Engineer: The target is bis(5'-adenosyl)-triphosphatase from Spiruromorpha: MYDFGEHSIASEFVFYRTAYSFCFVNRCPVLVGHVLVCPIRKVTRLTELSNLETSDLFITAKRIQAMLEAHYGTTSSTVCVQDGPESGQTVSHVHIHILPRRKGDFGGNADNVYHELAEHDKPGSEKKFRDKKEMQEEAEVYRSILAKANS

The starting binder is a nanobody: QVQLVESGGGLVQPGGSLRLSCAASGFSLRLYGMGWFRQDPGKEREFVAALSWDGDRAAYADSVKGRFTISRDNAKNTLYLQMNNPKPEDTAVYYCARLLNLRRPTLEEEYDYWGQGTQVTVSS

Computed backbone of the complex, before any changes:
């Protein structure tokens, strides 16, 4: 179990971890492969991270981005942090969004990612949560790939 | 348990057609790229075709372009290879395989699970 703001993330949804960070699949991805990379320590703002935590977080995000792009056969990603409520942060815990991008996503309007992220996180919005089996299966895909890369 | 089971092979006349199926179990086909390879006795496996997880991008070996079509049915969790106008040189055991890296679909090492194969024989 890992804390994500006031939520608990079950271990079966976590596919990678380091001494300072963990990576997990999204209940409501806005694109295929939309995952989160999060510091293990519950901190609200990027500026509250130590240098070690910051370095580990972004090196981890880079590694996950590379894995997702290879797996899905894409060459671009959106990697972003909404840091603070005015930037759209609705869970008070630093987290990096990684979204593999492909031609024609969001109907060819590349900037719609920002709208989709904002709408996805709003309280009271209609959300289509994936079932746990689908989430577990996705997490296992990424675990398998990352394990082979290390062997 | 991940399994890939090919079917639909057999004897076919040159210029005819044959459709191979690959039934996947133990995983969702929608999460992976998939490919077809073939092998003559005593030779290395040869790439035939690959298809992206969303079905939108296909790659083909030059020797089969315009004759073979790869497709998928995610509802049936099944991959297909439609073989039109087969030639005697297409005689081989055909294998389906699960692809981990869609950037390099022609490389055997990028596939982690393989079926047992189905024989296709094109008689002259």
């Amino acid at each position: 179990m890992y804390d994500f703001g006031e939520h608990s993330i079950a271990s079966e949804f976590v596919f990678y971890r380091t001494a300072y960070s963990f990576c997990f699949v999204n209940r409501c991805p806005v694109l295929v492969g939309h995952v989160l990379v999060c510091p293990i320590r519950k901190v609200t703002r990027l500026t509250e991270l130590s240098n070690l935590e910051t370095s580990d977080l972004f090196i981890t995000a880079k590694r996950i981005q590379a894995m997702l792009e290879a797996h899905y056969g894409t060459t671009s990603s959106t990697v972003c942090v909404q840091d603070g409520p005015e930037s759209g942060q609705t869970v008070s815990h630093v987290h990096i969004h990684i979204l593999p991008r492909r031609k024609g996503d969001f109907g060819g309007n590349a900037d719609n990612v920002y709208h989709e992220l904002a709408e996805h996180d709003k309280p009271g919005s209609e959300k289509k949560f994936r079932d746990k089996k689908e989430m577990q299966e996705e997490a296992e895909v990424y675990r398998s790939i990352l394990a082979k890369a290390n062997s | 348990q991940v399994q890939l089971v090919e079917s639909g092979g057999g004897l076919v006349q040159p210029g005819g057609s044959l459709r191979l199926s690959c039934a996947a179990s133990g995983f969702s086909l929608r999460l992976y790229g998939m490919g077809w390879f073939r092998q003559d006795p005593g030779k290395e496996r040869e790439f035939v075709a690959a298809l992206s997880w969303d079905g939108d991008r296909a790659a083909y070996a030059d020797s089969v372009k315009g004759r073979f079509t790869i497709s998928r049915d995610n509802a049936k969790n099944t991959l297909y290879l439609q073989m039109n106008n087969p030639k005697p040189e297409d005689t081989a055991v055909y294998y389906c395989a699960r692809l981990l890296n869609l950037r390099r679909p022609t490389l055997e090492e990028e596939y982690d699970y393989w079926g047992q194969g189905t024989q296709v024989t094109v008689s002259s």

With each chain numbered sequentially, not by an antibody scheme, how does the binder sit?

Analyst: All structures and effects here are computed predictions, and real binding may differ. The binder covers the target's Glu69 to Thr74 stretch, where a helix runs into a loop, and a second helix bearing Glu137 and Val141.

In CDR1, Ser28 hydrogen-bonds to target Glu137, while Leu31 and Tyr32 lie between target His71 and Val141. In CDR2, Trp53 rests against target Val32, Tyr72 and Arg102, Asp54 forms a salt bridge with that arginine, and Arg57 bonds to the target's backbone. CDR3 residues Leu100 to Arg103 follow the end of the first helix.

Engineer: What does tryptophan in place of Leu31 do in the first trial?

Analyst: It is expected to reduce affinity sharply. Leu31 packs against target Glu137 and Val141, and its backbone bonds to His71. The variant has no reliable pose, so how the larger ring sits in this sequence is unknown.

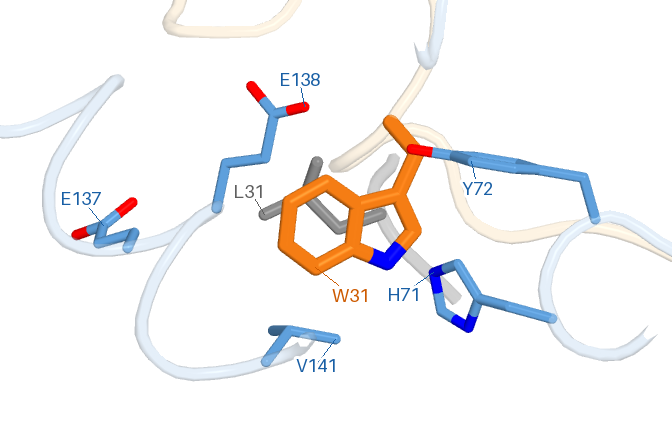
Tryptophan in place of Leu31 near target His71, Glu137 and Val141, with the old side chain gray, the new one orange and target residues blue. Each close-up shows one of several predicted models, with close polar atoms joined by dashes; the description keeps to bonds found in a majority of the models.

Engineer: And threonine in place of Arg30?

Analyst: A large drop in affinity is expected. This CDR1 arginine only grazes target Glu134, yet without it the binder cannot be placed with confidence. Its charge may suit that acidic helix.

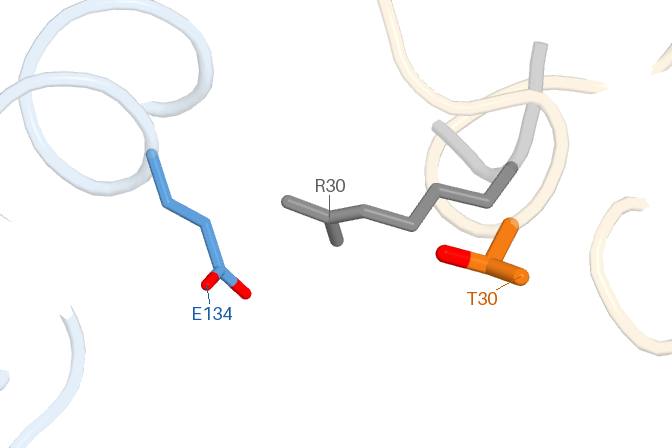
Threonine in place of Arg30, beside target Glu134.

Engineer: What about arginine in place of Asp54, with asparagine in place of Asp56?

Analyst: Together they are expected to reduce affinity greatly. In CDR2, Asp54 pairs with target Arg102, while Asp56 has no steady partner. Losing the salt bridge is a plausible cause, but the pose is uncertain and neither mutation is isolated.

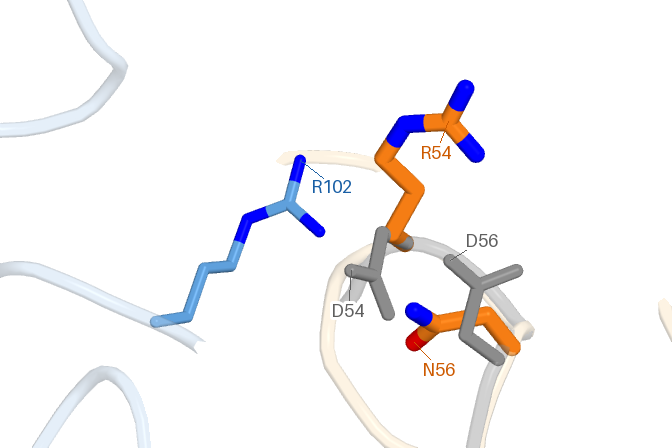
Arginine in place of Asp54 and asparagine in place of Asp56, overlaid on the earlier pose near target Arg102.

Engineer: Proline in place of Leu31, plus tyrosine in place of Arg57?

Analyst: Predicted affinity falls steeply, and no dependable pose emerges. Proline restricts the backbone where Leu31 bonds to target His71, and tyrosine may not reproduce Arg57's bonds to the backbone of target Tyr72 and Gly73. Either could be responsible.

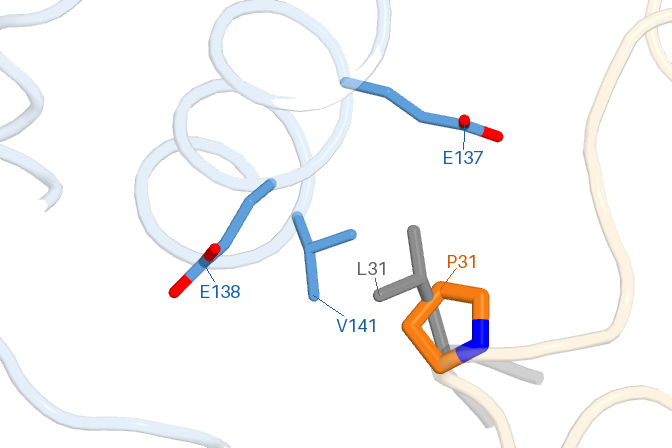
Proline in place of Leu31, overlaid on the earlier pose near target Glu137, Glu138 and Val141.

Engineer: Suppose proline in place of Leu31 comes with leucine in place of Phe27?

Analyst: This too is expected to reduce affinity heavily, leaving the pose unresolved. Phe27 has no steady target contact but may support CDR1's shape. Proline is common to both trials, which makes it suspect without proving it the cause.

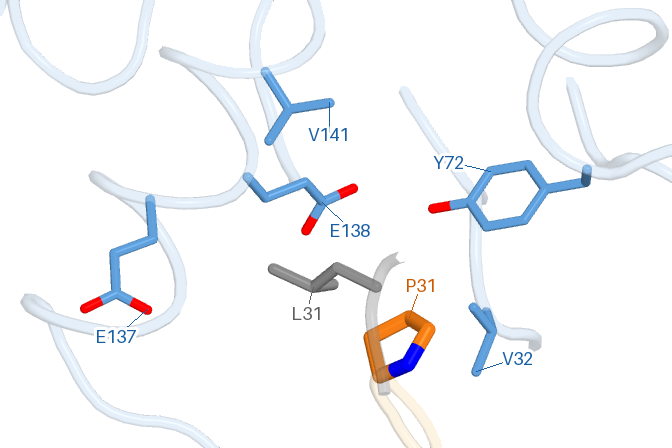
Proline in place of Leu31, near target Tyr72, Glu137 and Val141.

Engineer: How does glutamate in place of Asp54 fare?

Analyst: It is expected to reduce affinity severely, with no trustworthy pose. Glutamate keeps the charge but is one carbon longer, suggesting that the bridge to target Arg102 depends on reach as well as charge.

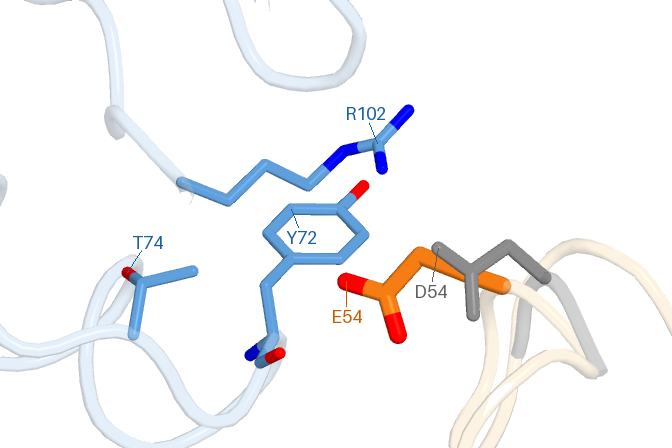
Glutamate in place of Asp54, overlaid on the earlier pose near target Tyr72, Thr74 and Arg102.

Engineer: And glutamine in place of Arg103?

Analyst: That is expected to enhance affinity, and the variant becomes the parent sequence, on which later mutations build. This CDR3 position loses its salt bridge to target Glu69 but still lies against Ala70 and bonds to the Thr74 backbone. A shorter, neutral side chain may fit the helix end more easily, though the contacts alone do not explain the gain.

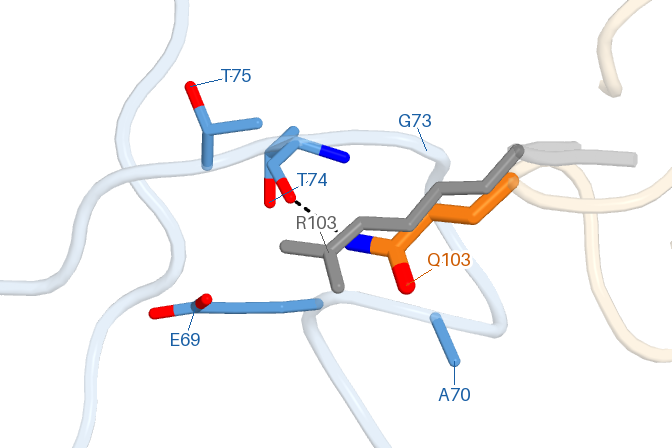
Glutamine in place of Arg103, near target Glu69, Ala70 and Thr74.

Engineer: What follows from tyrosine in place of both Arg57 and Leu100?

Analyst: A large loss of affinity is predicted. In the parent sequence, Arg57 bonds to the backbone of target Tyr72 and Gly73, while Leu100 touches target Ile145 and bonds through its backbone to His71. The new pose is unclear. Both variants with Tyr57 fare badly, but each carries another mutation.

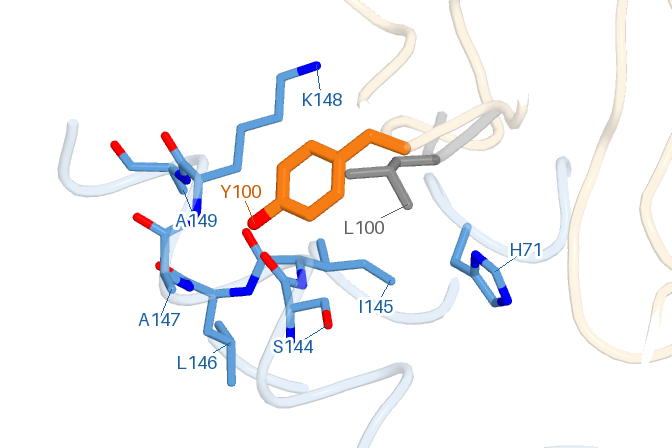
Tyrosine in place of Leu100, overlaid on the earlier pose near target His71, Ile145 and Lys148.

Engineer: Aspartate in place of Asn101, with arginine in place of Tyr111?

Analyst: The pair is expected to reduce affinity greatly. In CDR3, Asn101 rests on target Ala70, and Tyr111's backbone bonds to target Lys148. A charge against alanine could be costly, as could arginine near lysine, but there is no reliable pose to decide between them.

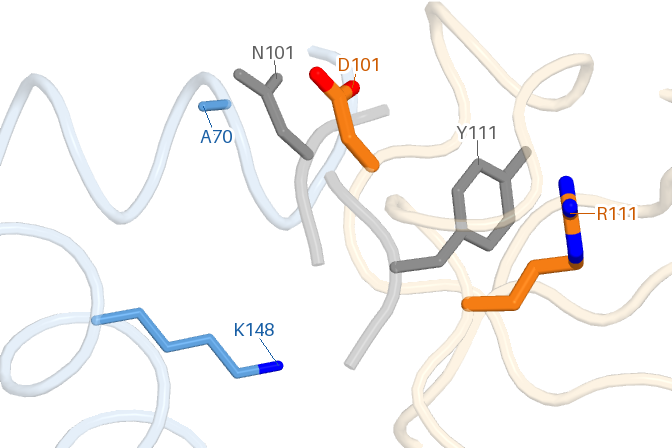
Aspartate in place of Asn101 and arginine in place of Tyr111, with target Ala70 and Lys148.

Engineer: What about tryptophan in place of both Tyr32 and Leu100?

Analyst: These are expected to enhance affinity, and both join Gln103 in the parent sequence. Trp32 keeps the tyrosine's contacts with target His71 and Val141 and adds Ile145. Trp100 retains the backbone bond to target His71 and the packing against Ile145, and now reaches Lys148. Elsewhere, Gln103 gains contact with target Glu69, while Arg30 loses its packing against target Glu134. The broad rings probably cover this largely nonpolar patch more fully, though neither can be credited alone.

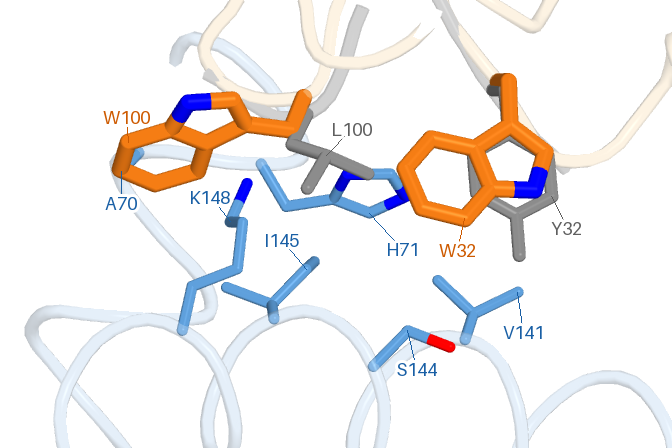
Tryptophan in place of Tyr32 and Leu100, near target His71, Val141, Ile145 and Lys148.

Engineer: On this parent sequence, what does tryptophan in place of Leu31 do?

Analyst: Here it is expected to enhance affinity, and it is carried forward. Trp31 preserves leucine's contacts with target His71, Glu137 and Val141, extends over Glu134 and Glu138, and hydrogen-bonds to Glu137. Binder Ser28 loses its own bond to that glutamate, but Arg30 now packs and forms a salt bridge with target Glu134, and Trp100 reaches target Ala70.

Tryptophan can lie along the carbon stems of glutamates while offering a hydrogen bond donor. Since the same mutation fares badly in the starting design, the intervening mutations presumably settle the binder enough to accommodate the ring.

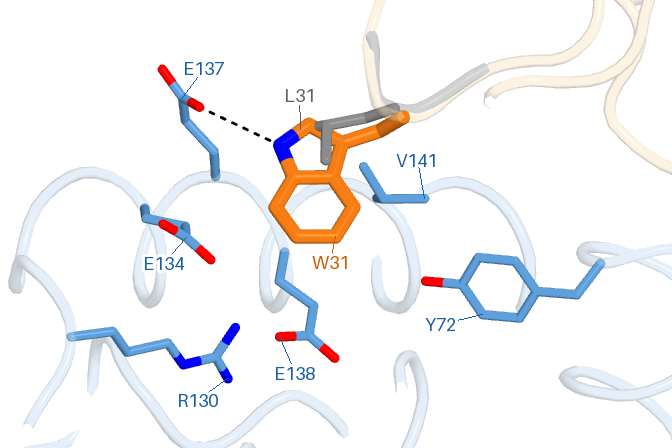
Tryptophan in place of Leu31, near target Glu134, Glu137, Glu138 and Val141.

Engineer: And tyrosine in place of Ser28?

Analyst: Expected affinity is about unchanged, so the parent sequence stays. Serine now only brushes target Glu137, and tyrosine packs against it, apparently adding little.

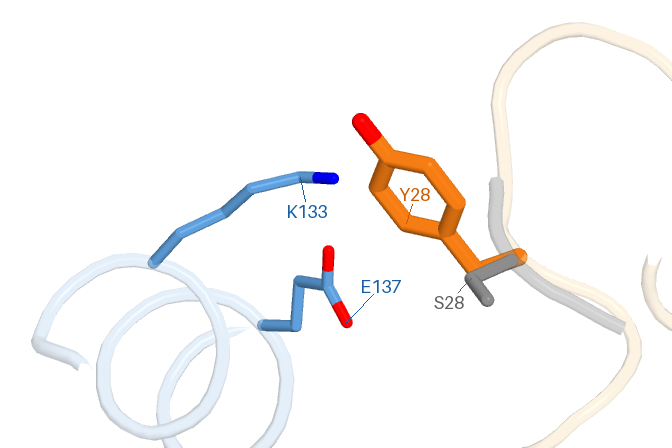
Tyrosine in place of Ser28, near target Lys133 and Glu137.

Engineer: Leucine in place of Asn101?

Analyst: It is expected to reduce affinity sharply. Leucine still touches target Ala70, but its neighbours shift. Trp100, Leu102 and Gln103 lose packing against target Ala70, His71 and Glu69 respectively, while Trp53 gains target Arg102 and Leu102 gains target Gly73. Asparagine may therefore help hold CDR3 in shape.

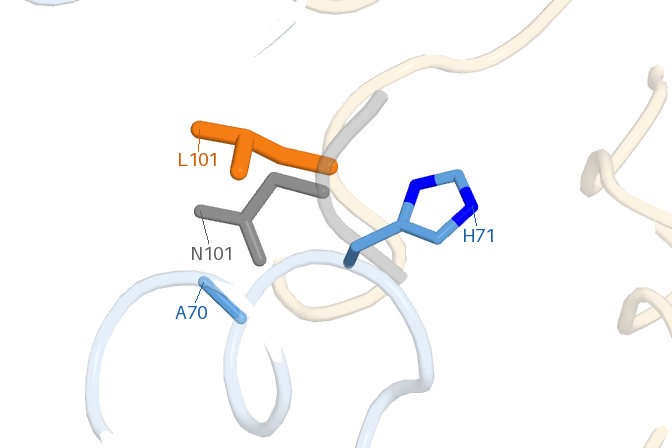
Leucine in place of Asn101, near target Ala70 and His71.

Engineer: How about leucine in place of Arg30?

Analyst: Affinity is expected to fall steeply, and the binder has no convincing placement. Leucine cannot form arginine's salt bridge to target Glu134. Together with the threonine trial, this suggests that a long, positive side chain suits the position.

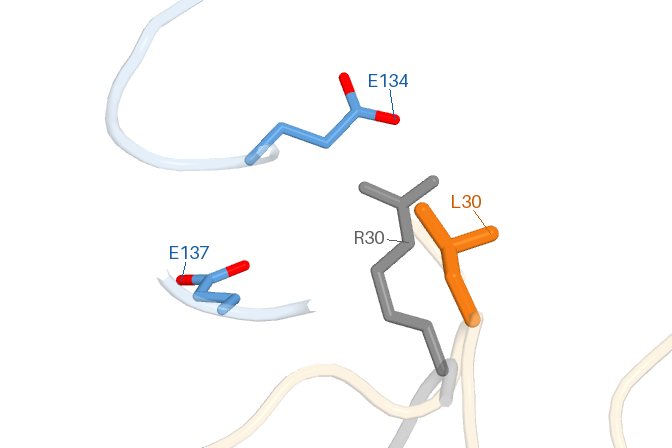
Leucine in place of Arg30, near target Glu134 and Glu137.

Engineer: Glutamate in place of Asn101, with serine in place of Leu102?

Analyst: They are expected to reduce affinity greatly. Asn101 rests on target Ala70, while Leu102 bonds backbone to backbone with that alanine and lies against target His71 and Tyr72. Serine offers little nonpolar surface and glutamate adds charge, but the pose is uncertain and their effects cannot be separated.

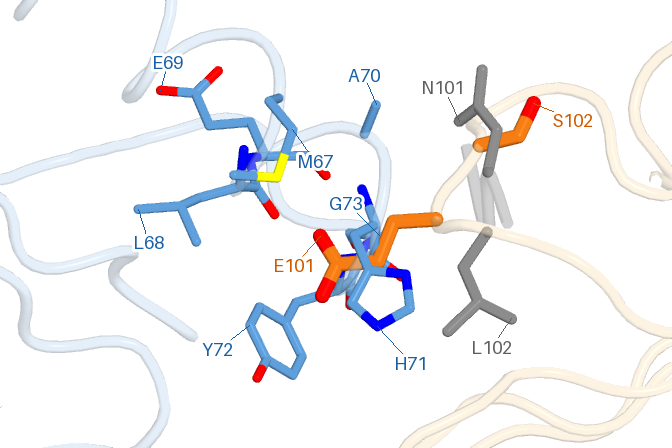
Glutamate in place of Asn101 and serine in place of Leu102, overlaid on the earlier pose near target Ala70, His71 and Tyr72.

Engineer: Phenylalanine in place of Arg98, with valine in place of Leu102?

Analyst: Again, predicted affinity is much lower, without a firm pose. Arg98 scarcely meets target Ser144 but may support CDR3, and valine may be too short to match leucine's packing against target His71 and Tyr72. Either could account for the loss.

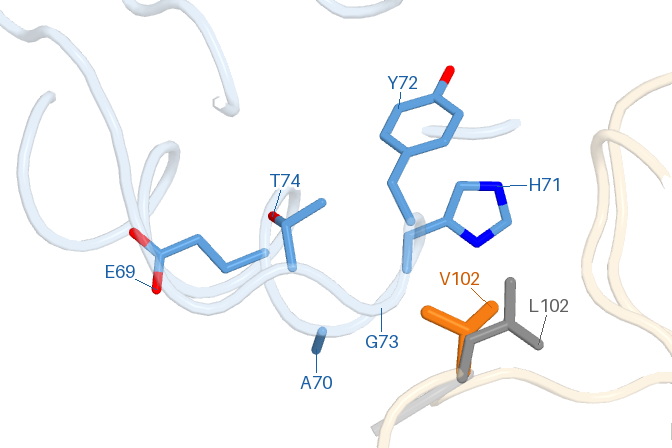
Valine in place of Leu102, overlaid on the earlier pose near target Ala70, His71 and Tyr72.

Engineer: And tyrosine in place of Leu102?

Analyst: That is expected to reduce affinity, though less drastically. The backbone bond to target Ala70 survives, but packing against His71 and Tyr72 disappears, and binder Trp100 loses touch with target Ala70. The ring seems to fit this spot less well than leucine.

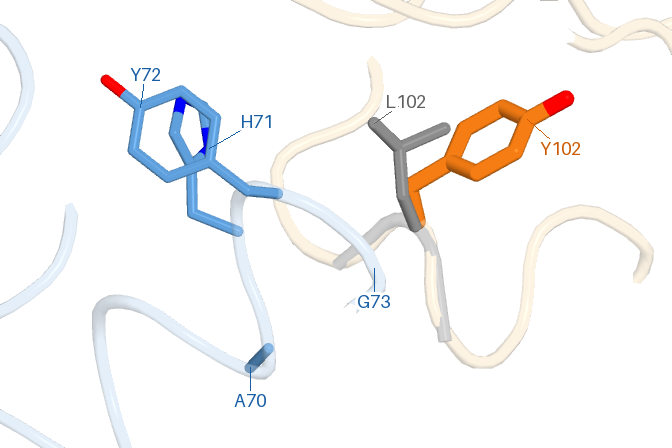
Tyrosine in place of Leu102, near target Ala70, His71 and Tyr72.

Engineer: Which design comes out best overall?

Analyst: The one with tryptophan in place of Leu31, Tyr32 and Leu100, and glutamine in place of Arg103. Its interface is confidently predicted, and its expected affinity is far above that of the start: QVQLVESGGGLVQPGGSLRLSCAASGFSLRWWGMGWFRQDPGKEREFVAALSWDGDRAAYADSVKGRFTISRDNAKNTLYLQMNNPKPEDTAVYYCARLWNLQRPTLEEEYDYWGQGTQVTVSS

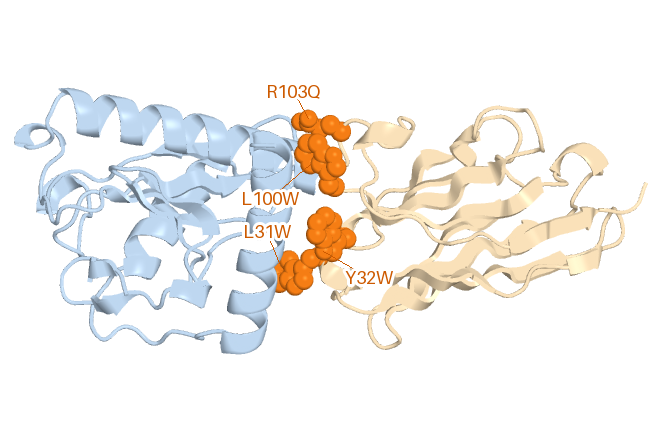
The whole final complex, with the target pale blue, the binder pale orange and side chains that differ from the start as orange spheres.

Engineer: So what does this target want from a binder?

Analyst: The predictions favor broad aromatic cover of target His71, Val141 and Ile145 by binder Trp32 and Trp100. With those and Gln103 present, they also favor Trp31 along the target's glutamates. At the target's helix end, they prefer binder Asn101, aliphatic Leu102 and neutral, polar Gln103, with backbone bonds from binder positions 31, 100 and 102 to target His71 and Ala70.

Around this core, binder Arg30, Asp54 and Asp112 pair with target Glu134, Arg102 and Lys148 respectively. Trp53 covers target Val32 and Tyr72, and Arg57 bonds to the target's backbone, although no trial varies Trp53 or Asp112.

In the binder, the predictions argue against removing Arg30's charge, lengthening Asp54, or putting leucine at 101 or tyrosine at 102. Proline at 31 and tyrosine at 57 are suspect, but appear only alongside other mutations.